Designing a Minibinder for a Leptospira Helix-Turn-Helix Protein

The target is a DNA-binding helix-turn-helix protein from Leptospira, or possibly one domain of it: MSESDKKKLLLAKRFSEFFKAVGKTQEEFANRIGVSRSNISSWMNAVHGISGTALKAMEHEFDLNIRWYLTGSGEKFLDKNEGSNWSELEAEWEFSNRIHHNPKLKKLIEILFEVEEVDYSVIEELLRRFQKRKS

The starting design is a 72-residue minibinder: QELEKEAVEELKELLEEEHPDFADYFDAGDGDDDDYSLDDALYLIKIFLRDGEIDFANKVFQIIFKYLEKEQ

In silico complex, binder last:
Amino acid sequence: MSESDKKKLLLAKRFSEFFKAVGKTQEEFANRIGVSRSNISSWMNAVHGISGTALKAMEHEFDLNIRWYLTGSGEKFLDKNEGSNWSELEAEWEFSNRIHHNPKLKKLIEILFEVEEVDYSVIEELLRRFQKRKS
Amino acid sequence: QELEKEAVEELKELLEEEHPDFADYFDAGDGDDDDYSLDDALYLIKIFLRDGEIDFANKVFQIIFKYLEKEQ
Repeated sequence: MSESDKKKLLLAKRFSEFFKAVGKTQEEFANRIGVSRSNISSWMNAVHGISGTALKAMEHEFDLNIRWYLTGSGEKFLDKNEGSNWSELEAEWEFSNRIHHNPKLKKLIEILFEVEEVDYSVIEELLRRFQKRKS
Repeated sequence: QELEKEAVEELKELLEEEHPDFADYFDAGDGDDDDYSLDDALYLIKIFLRDGEIDFANKVFQIIFKYLEKEQ
């Protein structure tokens, strides 16, 4: 049996474990995530895999941990408290990424690290003169 | 919002190299179509950020951004 075939059986097994743990009928489970009941049976029997769209629906409706489904690592259900921090982490990553990909801005920020905090208000007032009001 | 097939292939290559278990995320094979939305790719970033894989999430973003810049 190929490594690909072994992975497909493992994914079907994990889906079946998750489905059982959710504790809904196939019809109710399928209705909640917007798929057919035959899709549930196909996933359980490794007929084909589960799309990213369907996995996202399972995370949204039933707190599936997609990393656990794909890798076996971690818990099968997400902790709801972890979900509350996602927008903050994404915003922090986006902010850092904008700086990383703008060398002139990055240099300005590095200079600001050397500036005393007492002078930040003066610098802020200067920057406001160049700040665009539309965006 | 459809992601270009070239972008999807590049993402798959990246996943096979560094996180091969995640390659199945794009290769679900539900038999209906091969279209992959931009939202599916951005959700991958969310998963890796949640797991603390910030450098890898940035690599995924760079691929997506490259193809979005081409699309004007």

All structures and binding outcomes here are computational estimates, and none has been measured.

Q: What happens when the starting design receives D21Y/F22I in its second helix and F61L in its fourth?

A: Predicted affinity decreases sharply. In the starting design, binder D21 forms a salt bridge with target K7 and touches T71, binder F22 lies against target R67, L70 and T71, and binder F61 rests on target W93 and N97. The candidate has no reliable modelled placement, so its new contacts are unknown. Removing a charge and two aromatic rings could cost both attraction and surface coverage, but no single edit can be blamed.

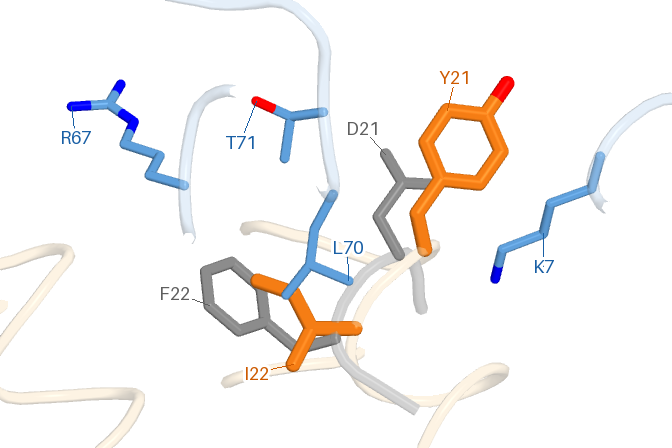
D21Y and F22I are shown near target K7, R67, L70 and T71, with old side chains in gray, new ones in orange and target residues in blue. Only one of the repeated predictions is pictured each time, with dashes for its possible hydrogen bonds; the discussion ignores those that don't recur across predictions.

Q: How does Y43K, in the binder's third helix, compare with the starting design?

A: It scores far below it. Binder Y43 lies against target K56 and E59 and hydrogen-bonds to E59. Lysine might pair with that glutamate, but it also gives up a flat ring and brings a positive charge close to target K56. Either could explain the result, though the candidate cannot be placed with enough certainty to tell.

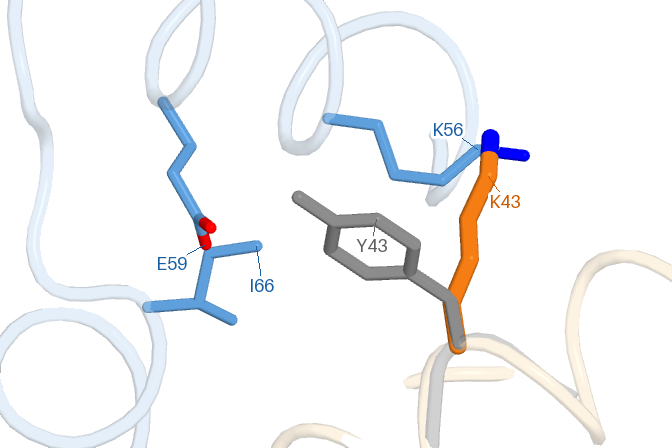
Y43K is overlaid on the earlier design's pose, beside target K56, E59 and I66.

Q: What about a lysine in the binder's fourth helix, Q62K?

A: This edit is predicted to be harmless but brings no gain, so the starting design remains the incumbent, the best so far. Binder Q62 touches target H101 and hydrogen-bonds to it, whereas the lysine only grazes target H100. The glutamine's bond apparently contributes little.

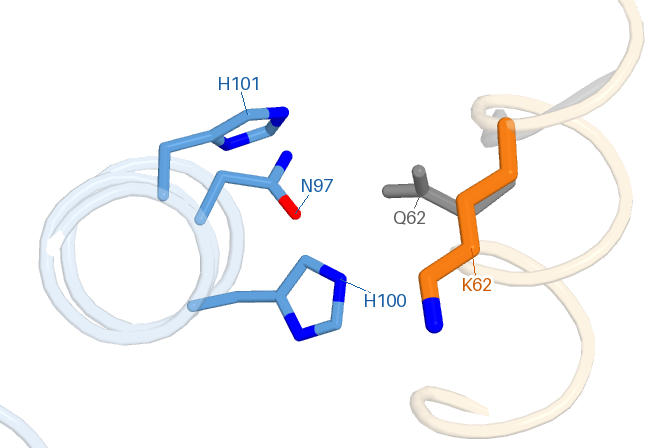
Q62K is shown with target N97, H100 and H101.

Q: What does Y25H/D40S/Q62Y do, with edits in the binder's second, third and fourth helices?

A: It is expected to reduce affinity and is set aside. In the incumbent, binder Y25 covers target G52 and L70, binder D40 pairs with target K56, and binder Q62 bonds to target H101. Histidine offers a smaller, more polar ring than tyrosine, and serine cannot form a salt bridge. Both are plausible costs, but the edits come together and the new arrangement is uncertain.

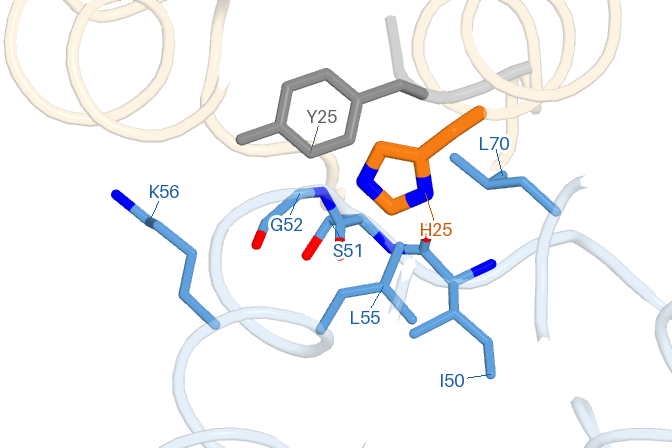
Y25H is overlaid on the earlier design's pose, among target I50, S51, G52, L55, K56 and L70.

Q: How does the binder fare with Q62D?

A: Predicted affinity increases, and this candidate becomes the incumbent. The shorter aspartate keeps the hydrogen bond to target H101, and neighbouring binder F61 now touches H101 too. A carboxylate is a strong hydrogen-bond acceptor and may suit the histidine better than an amide does. Since lysine carries no penalty here, simple charge attraction is unlikely to be the whole explanation.

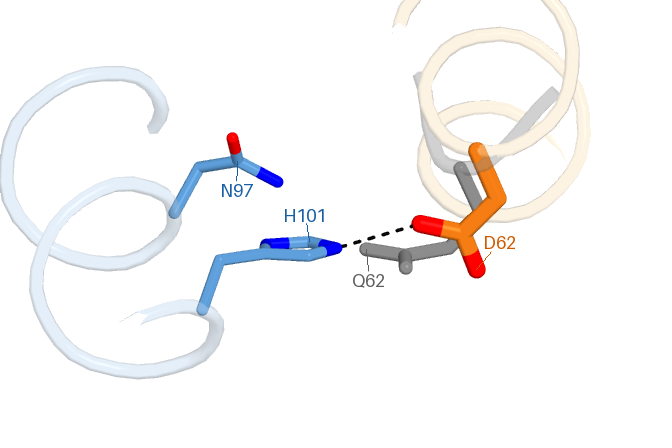
Q62D is shown with target N97 and H101.

Q: With D62 in place, what comes of I54F, near the start of the binder's fourth helix?

A: The candidate scores about level with the incumbent and is not kept. Binder I54 has no lasting contact with the target, while the larger phenylalanine reaches target E92. Binder A57 also meets target W93 and binder N58 meets target H100, but binder F61 loses target N97. New contacts do not necessarily add up to higher predicted affinity.

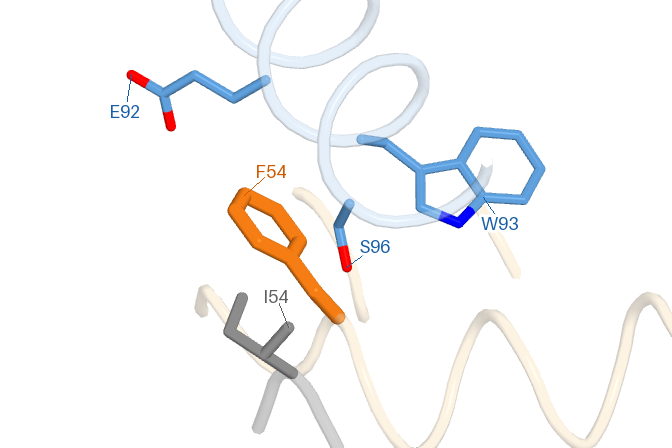
I54F is shown with target E92, W93 and S96.

Q: What is the effect of G29D/L49I/N58I, in a binder loop and the third and fourth helices?

A: The combination is predicted to be harmful, and the incumbent stays. Before the edits, binder G29 brushes target H48, binder L49 sits against target W86 and W93, and binder N58 hydrogen-bonds to W93. The candidate has no dependable pose. Replacing glycine restricts a loop, and replacing asparagine removes a polar group, but this comparison cannot separate those effects.

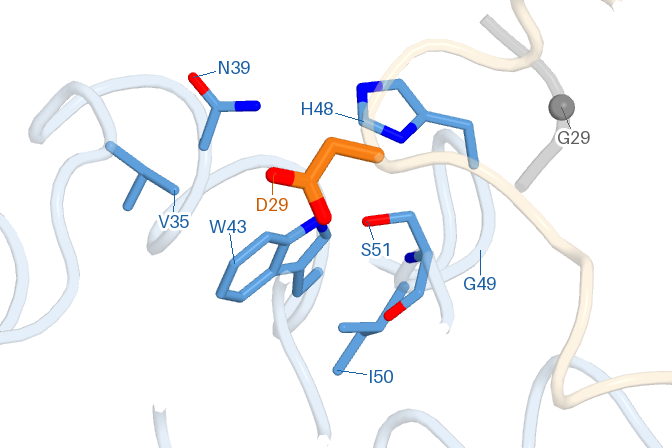
G29D is overlaid on the earlier design's pose, with target H48, G49, I50 and S51 among the residues drawn.

Q: And N58I by itself?

A: It too scores below the incumbent. Isoleucine cannot make the hydrogen bond from binder N58 to target W93, and it finds no stable contact in exchange. Binder F61 and D62 also lose their hold on target H101. The asparagine probably helps seat the fourth helix, and its loss could be enough to account for the previous candidate's result.

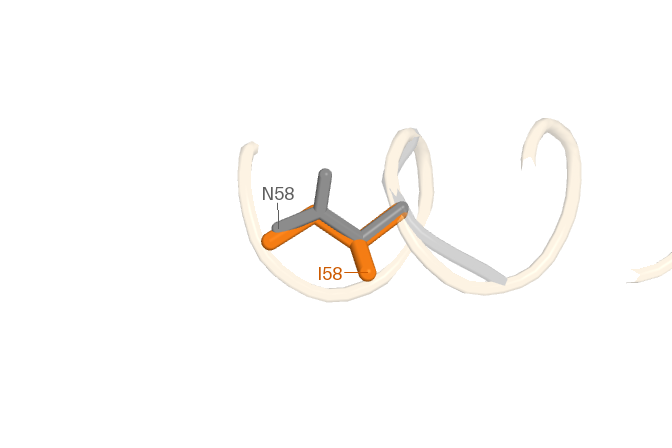
N58I is shown with the old binder overlaid on the new pose, and no target residue is near enough to be drawn.

Q: What happens with L49I/I54F/F61H, across the binder's third and fourth helices?

A: This set is expected to enhance affinity, and all of it passes into the new incumbent. Binder I49 keeps leucine's contacts with target W86 and W93 and adds L89. Binder F54 lies against target E92 and W93, while binder H61 retains W93 but gives up the phenylalanine's contacts with N97 and H101. Elsewhere, binder A57 meets target W93, binder D24 touches target K7, and binder D40 touches target G52.

The broad tryptophan ring of target W93 is a natural partner for nonpolar and aromatic side chains, so a better fit around it is a reasonable inference. I54F alone made no appreciable difference, however, and the other edits are never tested singly, so the credit belongs to the set.

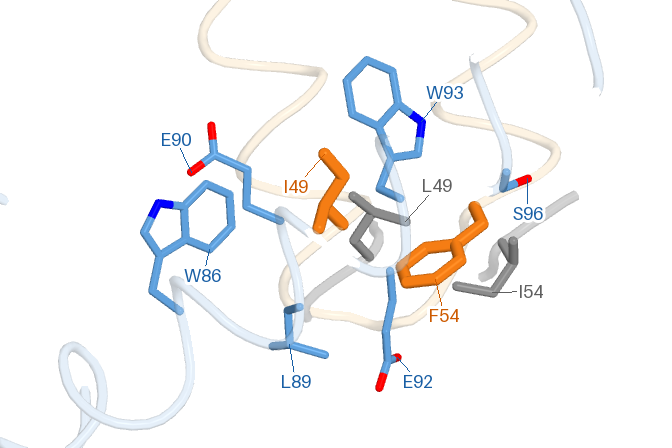
L49I and I54F are shown with target W86, L89, E90, E92, W93 and S96.

Q: Back in the binder's second helix, what does Y25P do?

A: It is expected to hurt and is dropped. Binder Y25 spans target G52, I66 and L70, whereas proline makes no consistent contact. Binder D24 also loses target K7 and L11, including the salt bridge to K7. Binder F26 now reaches target G52 and L55, and binder D27 reaches target G49, evidently without making up the loss. Proline removes the aromatic ring and lacks the backbone NH that a helix uses, so it probably disturbs the whole segment.

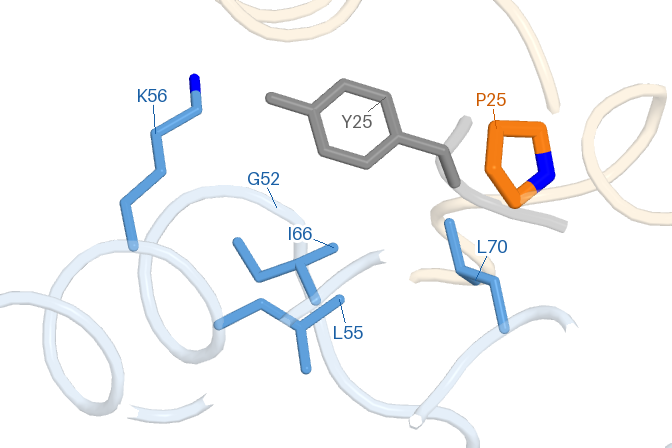
Y25P is shown with target G52, L55, K56, I66 and L70.

Q: How does Y43H, in the binder's third helix, compare with the incumbent?

A: It scores above the incumbent and takes its place. Histidine keeps the tyrosine's contact with target K56 and its hydrogen bond to E59, though it no longer reaches I66. Binder Y25 gains a backbone-to-backbone hydrogen bond with target G52, while binder D21 and D24 lose some contact with target K7 and binder D40 leaves target G52.

Tyrosine and histidine both offer a largely uncharged ring that can donate a hydrogen bond, which may be what lysine lacks here. The smaller ring might let the binder settle more comfortably, but the contacts do not clearly explain the gain.

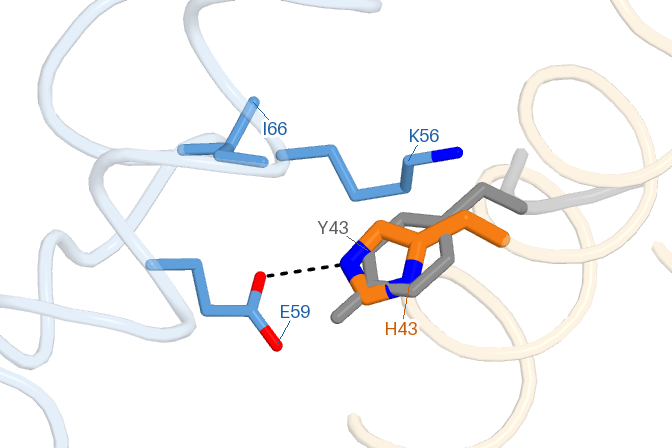
Y43H is shown with target K56, E59 and I66.

Q: What follows from H43R/I45F/R50F, all in the binder's third helix?

A: This candidate is expected to reduce affinity greatly, and the incumbent is unchanged. Binder H43 had bonded to target E59 and touched K56, binder I45 had rested on target W93, and binder R50 had paired with target E59 while lying against L78. No trustworthy pose emerges for the new side chains. Arginine at 43 echoes the earlier lysine, phenylalanine at 45 may crowd the tryptophan, and phenylalanine at 50 cannot form a salt bridge. Any of these could contribute.

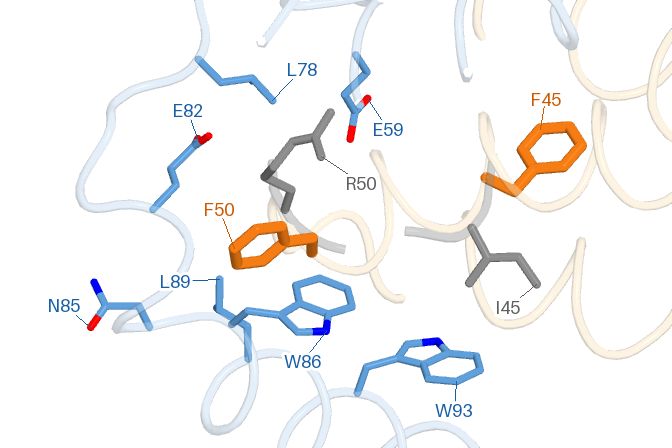
R50F and I45F are overlaid on the earlier design's pose, with target E59, L78, E82, W86 and W93 among the residues drawn.

Q: What about E4S/D34E/G52K, all in loop regions of the binder?

A: Together they are predicted to be helpful and are carried forward. None of the original residues holds a lasting target contact. Binder S4 still has none and binder E34 only skims target S51, but binder K52 lies along target L89 and forms a salt bridge with E92. Binder R50 adds a salt bridge to target E82, and binder F48 and E53 engage target R67 by packing and charge pairing, respectively.

Lysine suits its surroundings, with a hydrocarbon stem for the leucine and a positive tip for the glutamate. That makes G52K the most visible explanation, although it is never tested alone.

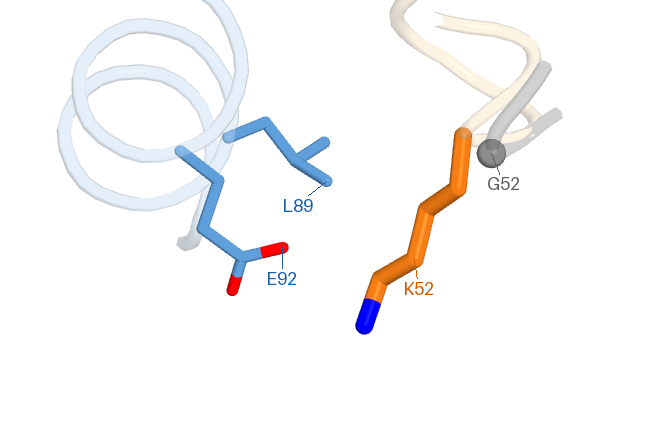
G52K is shown with target L89 and E92.

Q: What does K46R do in the binder's third helix?

A: Predicted affinity is essentially unchanged, so the binder keeps K46. Either side chain rests against target W86, and with arginine binder F48 loses its contact with target R67. Both residues are long and positive, which can suit a tryptophan ring, and the position seems to accept either.

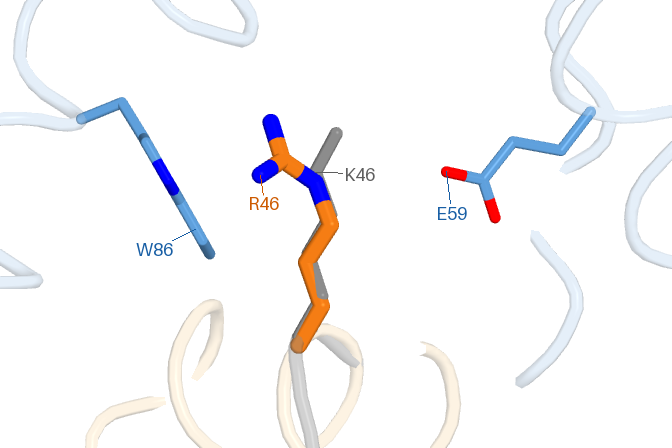
K46R is shown with target E59 and W86.

Q: And F22Y, in the binder's second helix?

A: It is predicted to be harmless, with no advantage, and F22 stays. Tyrosine covers the same target residues, R67, L70 and T71, suggesting that the shared ring does the work. Binder D21 gains a backbone hydrogen bond to target K7. The salt bridges from binder D24 to target K7 and from binder K52 to target E92 disappear, as does binder F48's contact with target R67, so these may not be individually essential.

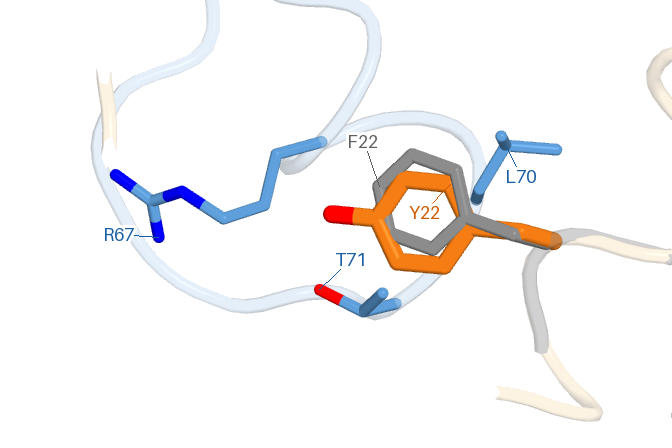
F22Y is shown with target R67, L70 and T71.

Q: What is the result of R50H, in the binder's third helix?

A: Predicted affinity decreases, and the incumbent stands. Binder R50 forms salt bridges with target E59 and E82 and lies against L78, whereas histidine makes only glancing contact with target W86 and L89. Binder D62 gains a contact with target H100, and binder F48 loses target R67. Histidine is probably too short and too weakly charged to serve the two glutamates.

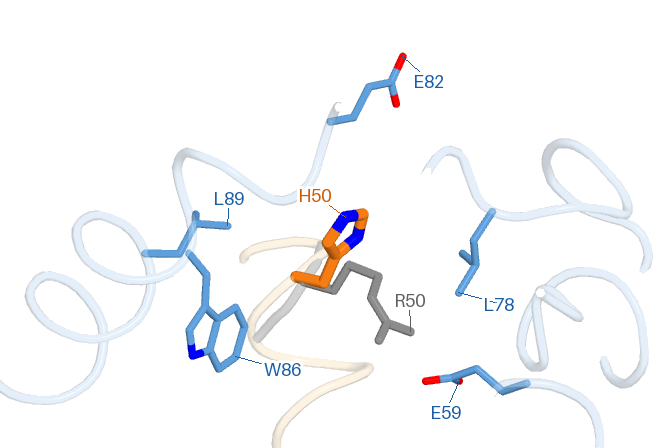
R50H is shown with target E59, L78, E82, W86 and L89.

The best design overall carries E4S/D34E/Y43H/L49I/G52K/I54F/F61H/Q62D. It scores far above the starting design, and its interface is predicted with confidence: QELSKEAVEELKELLEEEHPDFADYFDAGDGDDEDYSLDDALHLIKIFIRDKEFDFANKVHDIIFKYLEKEQ

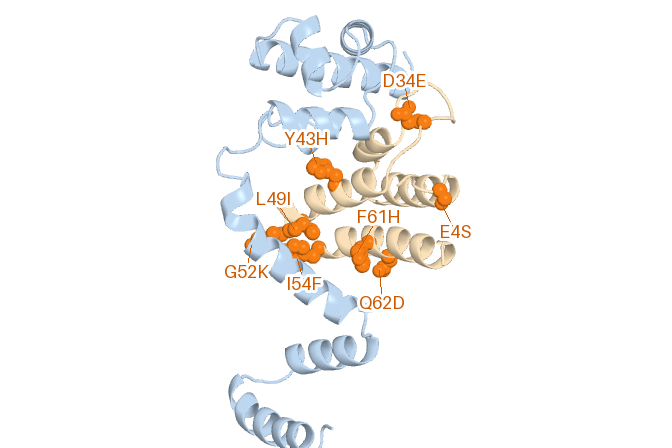
The final complex is shown with the target in pale blue, the binder in pale orange and the side chains that differ from the start as orange spheres.

For this target, the predictions favor a binder whose third helix complements a run of mixed charges. Binder position 43 does best with histidine, which bonds to target E59 beside K56, and position 50 with arginine, which reaches target E59 and E82. Acidic binder residues at 39 and 40 face target K56, and those at 51 and 53 face target R67, though none is tested singly.

Around target W86, L89 and W93, the favored design places I45, I49, F54, A57 and H61, with lysine or arginine at 46 and a lysine at 52 near target E92. Several of these are supported only in combination. The evidence is more direct for asparagine at binder position 58, which bonds to target W93, S96 and N97, and for aspartate at 62, which bonds to target H100 and H101. In the binder's second helix, aromatic rings at 22 and 25 cover target L70, flanked by aspartates at 21 and 24 that pair with target K7.

The predictions argue against proline at binder position 25, lysine and possibly arginine at 43, histidine at 50 and isoleucine at 58. They also counsel caution with any set of edits that removes several established rings or charge pairs at once.